# Designing a minibinder for ribosome-binding factor A

The target is ribosome-binding factor A from Saprospirales.

Target sequence: MESKRQKQVGELIRRNMGIVLQQEGGYIYGTDPLVTVTTVKMSPDMSQAKIYLSVYNIDDKQNVILEIDQQLTRLRQSLAHRVKRHVRRIPEISFYLDDTLDEMYRLNALFNRIGSEEEE

Starting minibinder: SLRKFYKKNAESYFKRTEKILNKRGGGFEKELASLRKRYESLIKNLNKMDEEDLREEFKAFVRQAIAILTQ

Folding the sequences together gives this model.
């Protein structure tokens, strides 16, 4: 269970990493993928931030995460410049694909196909 | 809210999966029992998990349902 402070810092990082990716993402993964920050999970001691990304408008979503990971130090520095006045130290960051909606679409499509086959 | 969203969808997905498997007849009892256990754990712990853990548990439930239905 996250503390109120963990939630507050997580939301701060979510908003600011979103802006960083909006400004710098095209130089990392090109202009076709649309990347959004969905959630940020802070460790209890707030030394680590897990940043979850939804990726749209491209099939190879994992490659986008890989390209972002290759720029982790740069992205952490950009994040740091935006949030340094609001936190005592900048956490270590890590990126993860959030494909929950994609999985839901897959299951819904499967239900619809099976439902059609059960014709009344 | 996100918790309400996941709860509603998990309930719907479980009921629809259960209905399909029951209509297929026997042979899916272990799969359905396993899915039911995951569903019940997700609902029981819905408000105890943080949003990131909840998302991962919900996604695991969805993936399990897909795997069962596509056997």
């Amino acid at each position: 269970m996250e503390s109120k402070r963990q939630k507050q810092v997580g939301e701060l990082i979510r908003r600011n990493m979103g802006i960083v990716l909006q400004q710098e993402g095209g130089y990392i993964y090109g202009t076709d993928p649309l990347v959004t920050v969905t959630t940020v999970k802070m460790s209890p001691d707030m030394s680590q931030a897990k940043i979850y990304l939804s990726v749209y408008n491209i099939d190879d979503k994992q490659n986008v995460i890989l390209e972002i990971d290759q720029q982790l130090t740069r992205l952490r520095q950009s994040l740091a410049h935006r949030v340094k006045r609001h936190v005592r130290r900048i956490p270590e960051i890590s990126f993860y694909l959030d494909d929950t909606l994609d999985e839901m679409y897959r299951l819904n499509a499967l239900f619809n196909r099976i439902g059609s086959e059960e014709e009344e | 809210s996100l918790r309400k969203f996941y709860k509603k969808n998990a309930e719907s997905y479980f009921k629809r999966t259960e209905k399909i498997l029951n209509k297929r007849g026997g042979g899916f009892e272990k799969e359905l029992a396993s899915l039911r256990k995951r569903y019940e754990s997700l609902i029981k712990n819905l408000n105890k998990m943080d949003e990131e853990d909840l998302r991962e548990e919900f996604k695991a439930f969805v993936r399990q349902a897909i795997a069962i239905l596509t056997q």

The 71-residue binder lays its first and third helices against a helical stretch of the target that includes M104, L107, L110, F111 and I114. Its third helix also forms salt bridges with target K41, D98, D99 and E103.

All structures and binding changes here come from computation, not experiment. Substitutions are always in the binder, and target residues are marked as such.

## Design 1

Problem: Tell me if E51→M/F58→L compromises predicted binding.

Solution: Yes, severely, and no reliable pose emerges. E51 only grazes target T39, whereas F58 rests on target T100 and M104. Leucine may underfill that space, but neither substitution is isolated.

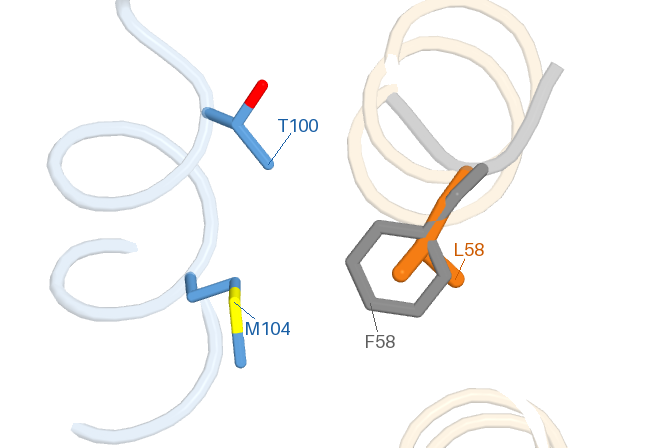
F58→L near target T100 and M104, overlaid on the earlier pose, with the old side chain gray, the new one orange and target residues blue. Only one of the repeated predictions is pictured each time, with dashes for its possible hydrogen bonds; the text follows the consensus of the predictions, so the two can differ.

## Design 2

Problem: Describe the predicted binding consequence of V62→K/T70→A.

Solution: Collapse. The model cannot place the binder confidently. In the working design, V62 meets target E103 and L107, and T70 meets target L110. Lysine may bring charge too close to the hydrophobic surface.

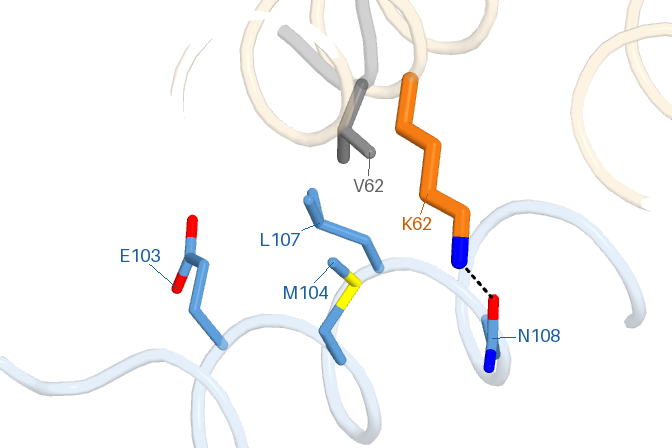
V62→K with target E103, M104, L107 and N108.

## Design 3

Problem: Can R16→M/E52→R/I66→F be regarded as beneficial for target engagement?

Solution: No, it is predicted to be highly detrimental, leaving no credible pose. Three contact points change together: R16 on target F111, E52 on target K41 and Y52, and I66 on target R106 and L107. Arginine at 52 could repel target K41.

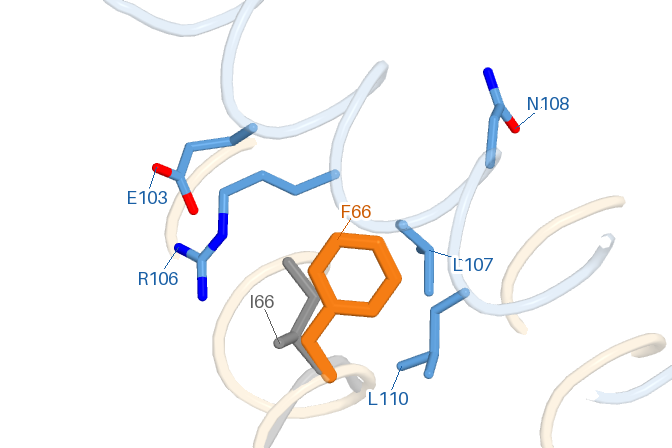
I66→F overlaid on the earlier pose, near target R106, L107 and L110.

## Design 4

Problem: Does Y13→F/I66→T compromise binding?

Solution: No, predicted binding is about the same. F13 keeps tyrosine's packing against target M104, L107, N108 and F111 but loses the hydrogen bond to target N108, which binder R16 now supplies. The smaller T66 only brushes the target. The starting design remains the working design.

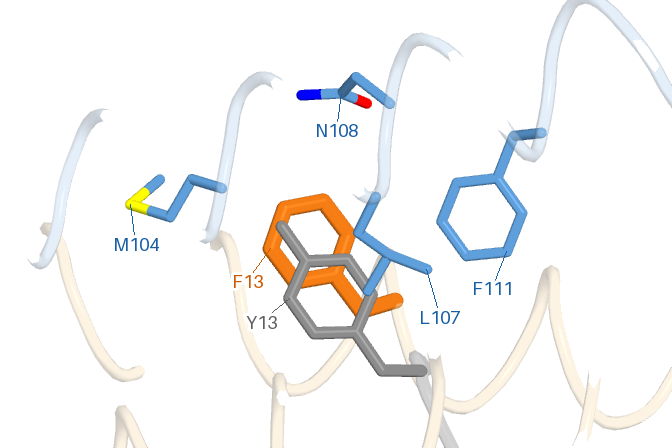
Y13→F with target M104, L107, N108 and F111.

## Design 5

Problem: What does Y13→L/R55→Q do to predicted binding?

Solution: Decline. L13 loses target N108, although binder R16 again hydrogen-bonds to it. Q55 gives up arginine's salt bridge to target D98, hydrogen bond to target T39 and packing on target Y52. Thinner packing at either site could be responsible.

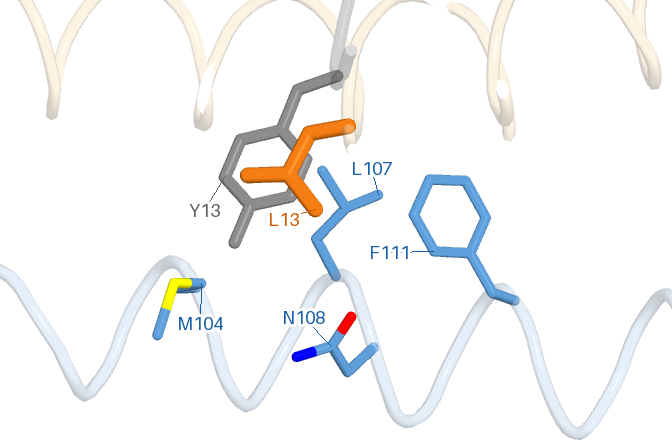
Y13→L with target M104, L107, N108 and F111.

## Design 6

Problem: Is N9→M/I66→Y beneficial for target engagement?

Solution: No, it is predicted to be inconsequential. M9 touches target M104 as asparagine does. Y66 adds target L110 to isoleucine's contacts, but binder A65 loses target L107, so the changes may offset each other.

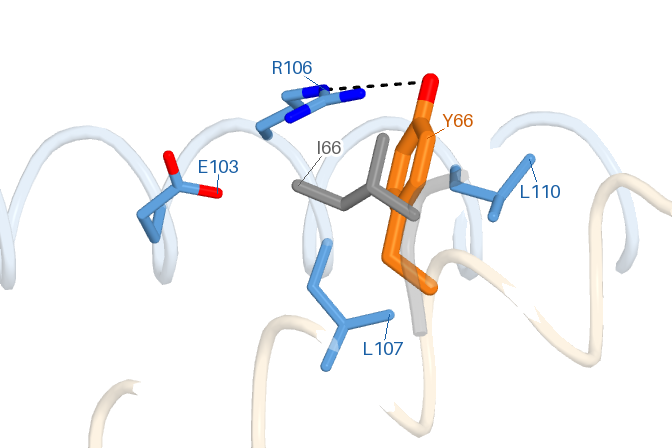
I66→Y with target E103, R106, L107 and L110.

## Design 7

Problem: Tell me if D53→W/A65→F compromises binding.

Solution: Yes, predicted binding weakens. W53 forfeits the salt bridge to target K41 and finds no lasting replacement. F65 still meets target L107, but binder Y13 loses target N108, perhaps because the bulky new ring disturbs the fit.

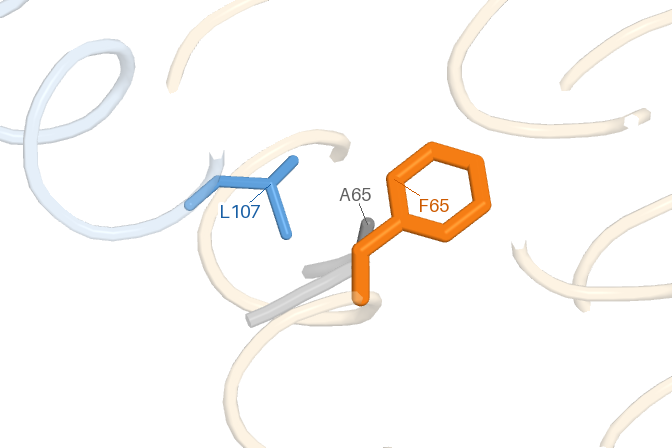
A65→F beside target L107.

## Design 8

Problem: Give the predicted binding consequence of F5→W/E51→H.

Solution: None. The larger W5 reaches target L101 as well as M104. However, H51 makes no stable contact, and binder R55 loses its hydrogen bond to target T39.

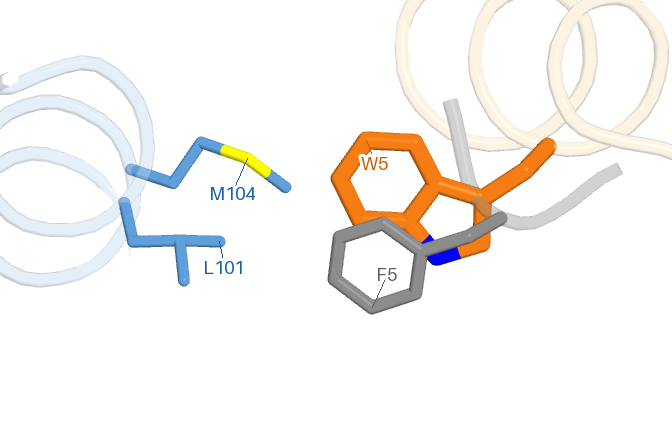
F5→W with target L101 and M104.

## Design 9

Problem: Can R55→M/A67→S/T70→S be regarded as beneficial?

Solution: Yes, binding is predicted to improve, and this becomes the working design. M55 keeps packing against target Y52 and D98 without arginine's salt bridge, while binder E51 takes over the hydrogen bond to target T39. Position 67 stays off the interface, and S70 only skims target L110. The contacts do not clearly explain the gain.

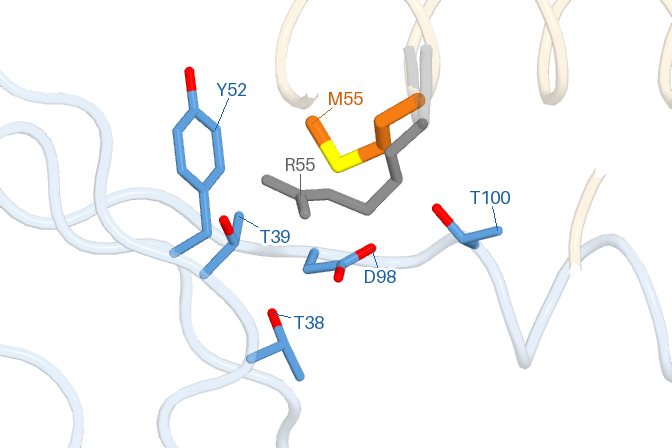
R55→M with target T38, T39, Y52, D98 and T100.

## Design 10

Problem: Does F58→D/I66→Y compromise binding?

Solution: Yes, the predicted loss is large, with no trustworthy pose. Y66 is tolerated in design 6, so suspicion falls on D58, which puts a charge where an aromatic ring covers target T100 and M104.

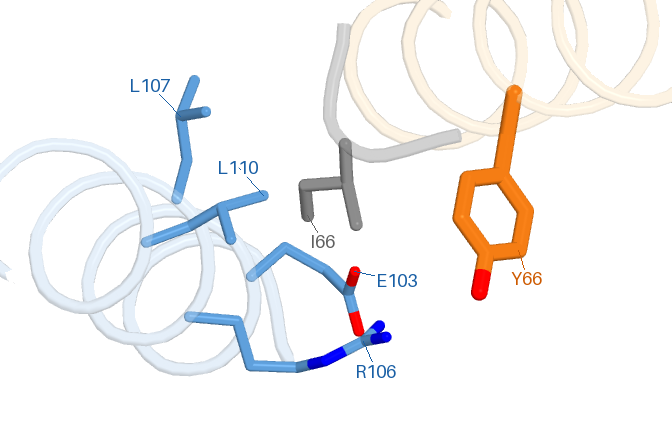
I66→Y overlaid on the earlier pose, near target E103, R106, L107 and L110.

## Design 11

Problem: What verdict describes predicted binding after T17→E/E51→L/L69→F?

Solution: Collapse. No convincing pose appears. E17 introduces charge near target F111, L51 cannot hydrogen-bond to target T39, and F69 enlarges a residue already fitted against target L110, F111 and I114. Their effects cannot be separated.

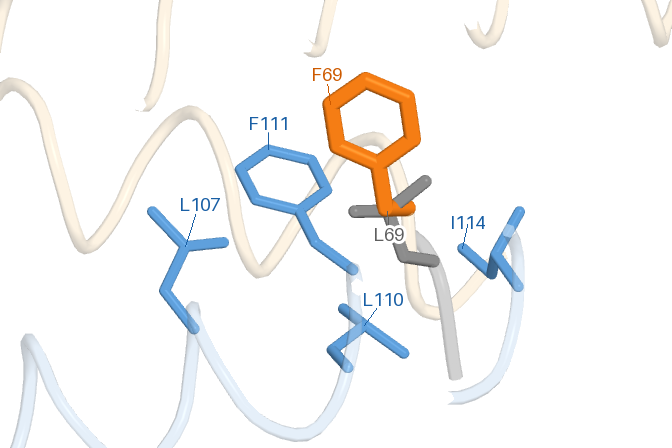
L69→F with target L107, L110, F111 and I114.

## Design 12

Problem: Does I20→L/M55→R benefit target engagement?

Solution: No, it is predicted to be detrimental. L20 keeps isoleucine's contacts with target F111 and I114. R55 regains its salt bridge to target D98 and hydrogen bond to target T39, while binder E51 loses its own. With design 9, this suggests that methionine suits the site better, perhaps because it is easier to shield from water.

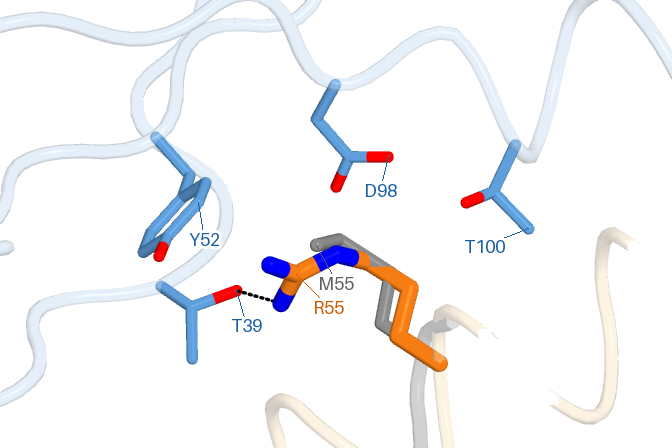
M55→R with target T39, Y52, D98 and T100.

## Design 13

Problem: Tell me if R16→V/I66→R compromises binding.

Solution: Yes, predicted binding drops sharply and the pose becomes uncertain. Valine may be too short to reach target F111 as R16 does. Arginine at 66, where isoleucine meets target R106 and L107, could face charge repulsion.

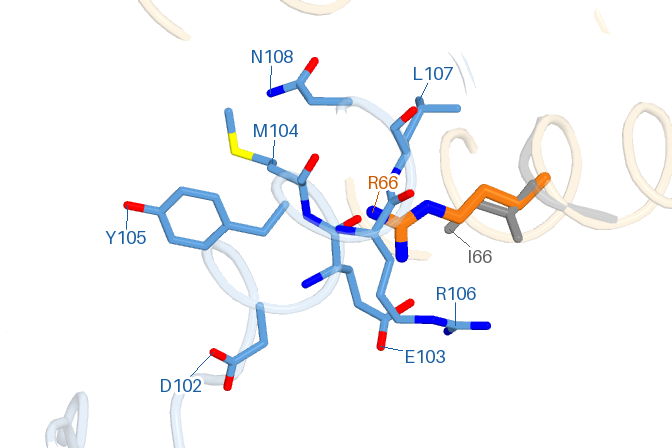
I66→R overlaid on the earlier pose, near target E103, R106 and L107.

## Design 14

Problem: Describe the predicted binding consequence of G27→P/E56→F.

Solution: Improvement. Neither original residue holds a contact with the target. F56 now lightly touches target Y52, and P27, away from the interface, may stiffen its loop. Either could help, and both enter the working design.

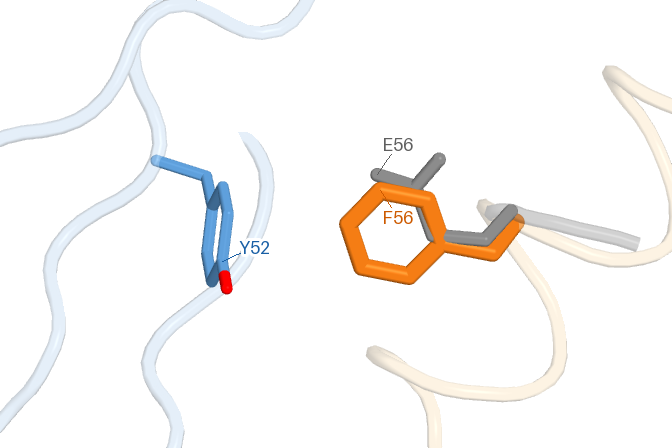
E56→F beside target Y52.

## Design 15

Problem: Can Y13→D/G26→D/I43→M be regarded as beneficial?

Solution: No, it is predicted to be very harmful, and no dependable pose results. Positions 26 and 43 lie off the interface, though they could affect folding. The likelier cause is D13, which replaces the ring covering target M104, L107 and F111 with a short, charged group.

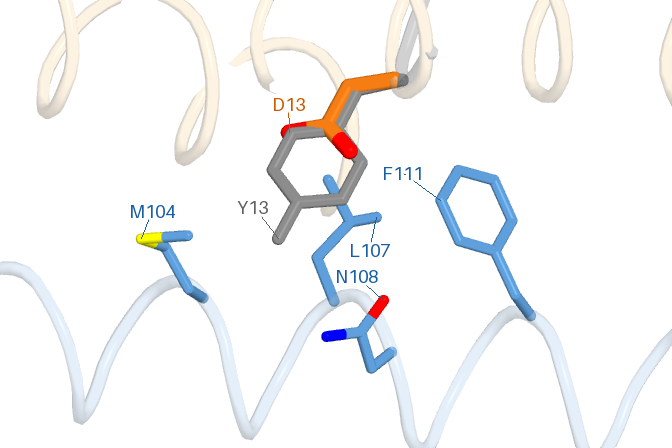
Y13→D overlaid on the earlier pose, near target M104, L107, N108 and F111.

## Design 16

Problem: Does Y13→D/E51→L compromise binding?

Solution: Yes, drastically in the prediction, again without a reliable pose. E51 only grazes target T39 in the working design. A second large loss with D13, alongside a different substitution, strengthens the case against charge on this hydrophobic patch.

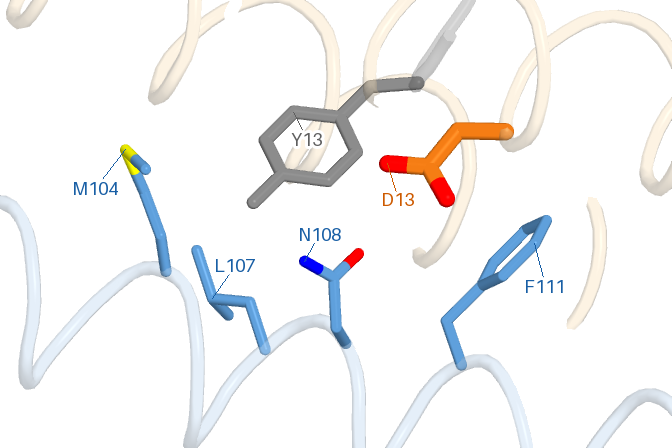
Y13→D with target M104, L107, N108 and F111.

## Design 17

Problem: How does E51→L/A65→I affect predicted binding?

Solution: Improvement. Both substitutions enter the working design. L51 brushes target T39 much as glutamate does, so it is unlikely to explain the losses in designs 11 and 16 alone. I65 presents more hydrophobic surface than alanine to target L107, with less bulk than phenylalanine. That plausibly helps, though it is not tested separately.

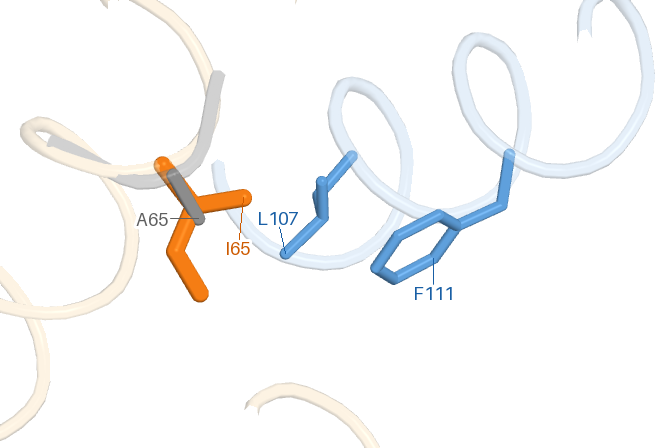
A65→I with target L107 and F111.

## What the target wants

Design 17 is the best overall, with a confidently modelled interface and far better predicted binding than the start. It carries G27→P/E51→L/R55→M/E56→F/A65→I/A67→S/T70→S.

Final sequence: SLRKFYKKNAESYFKRTEKILNKRGGPFEKELASLRKRYESLIKNLNKMDLEDLMFEFKAFVRQIISILSQ

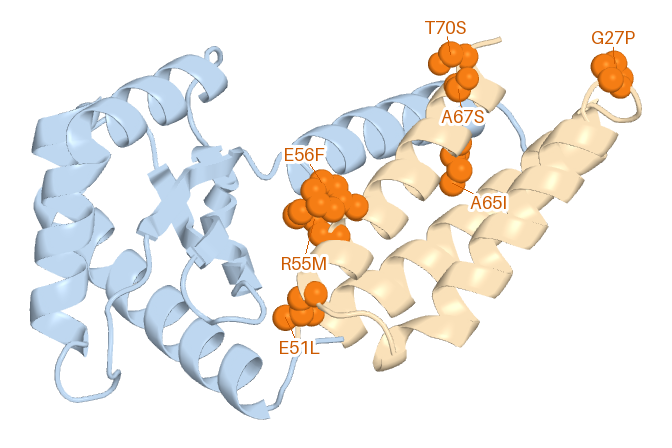
The final complex, with the target pale blue, the binder pale orange and side chains that differ from the start as orange spheres.

The predictions favor hydrophobic cover for the target's helical face, from M104 to I114. On the binder, that means aromatic rings at 13 and 58, aliphatic side chains at 20, 62, 65 and 69, and an uncharged residue at 66. Binder F5 and N9 also rest on target M104, and the long R16 side chain on target F111.

Beside target Y52, the favored designs place methionine at 55 and phenylalanine at 56. Complementary charges border this packing: binder D50 and E52 pair with target K41 and K50, respectively, and binder K59 and R63 engage target D99, with R63 also reaching E103.

The predictions argue against charge at binder positions 13, 58, 62 and 66, a positive residue at 52, and bulky rings at 65 or 69. Since substitutions always come in groups, these preferences remain inferences, best supported for avoiding aspartate at 13.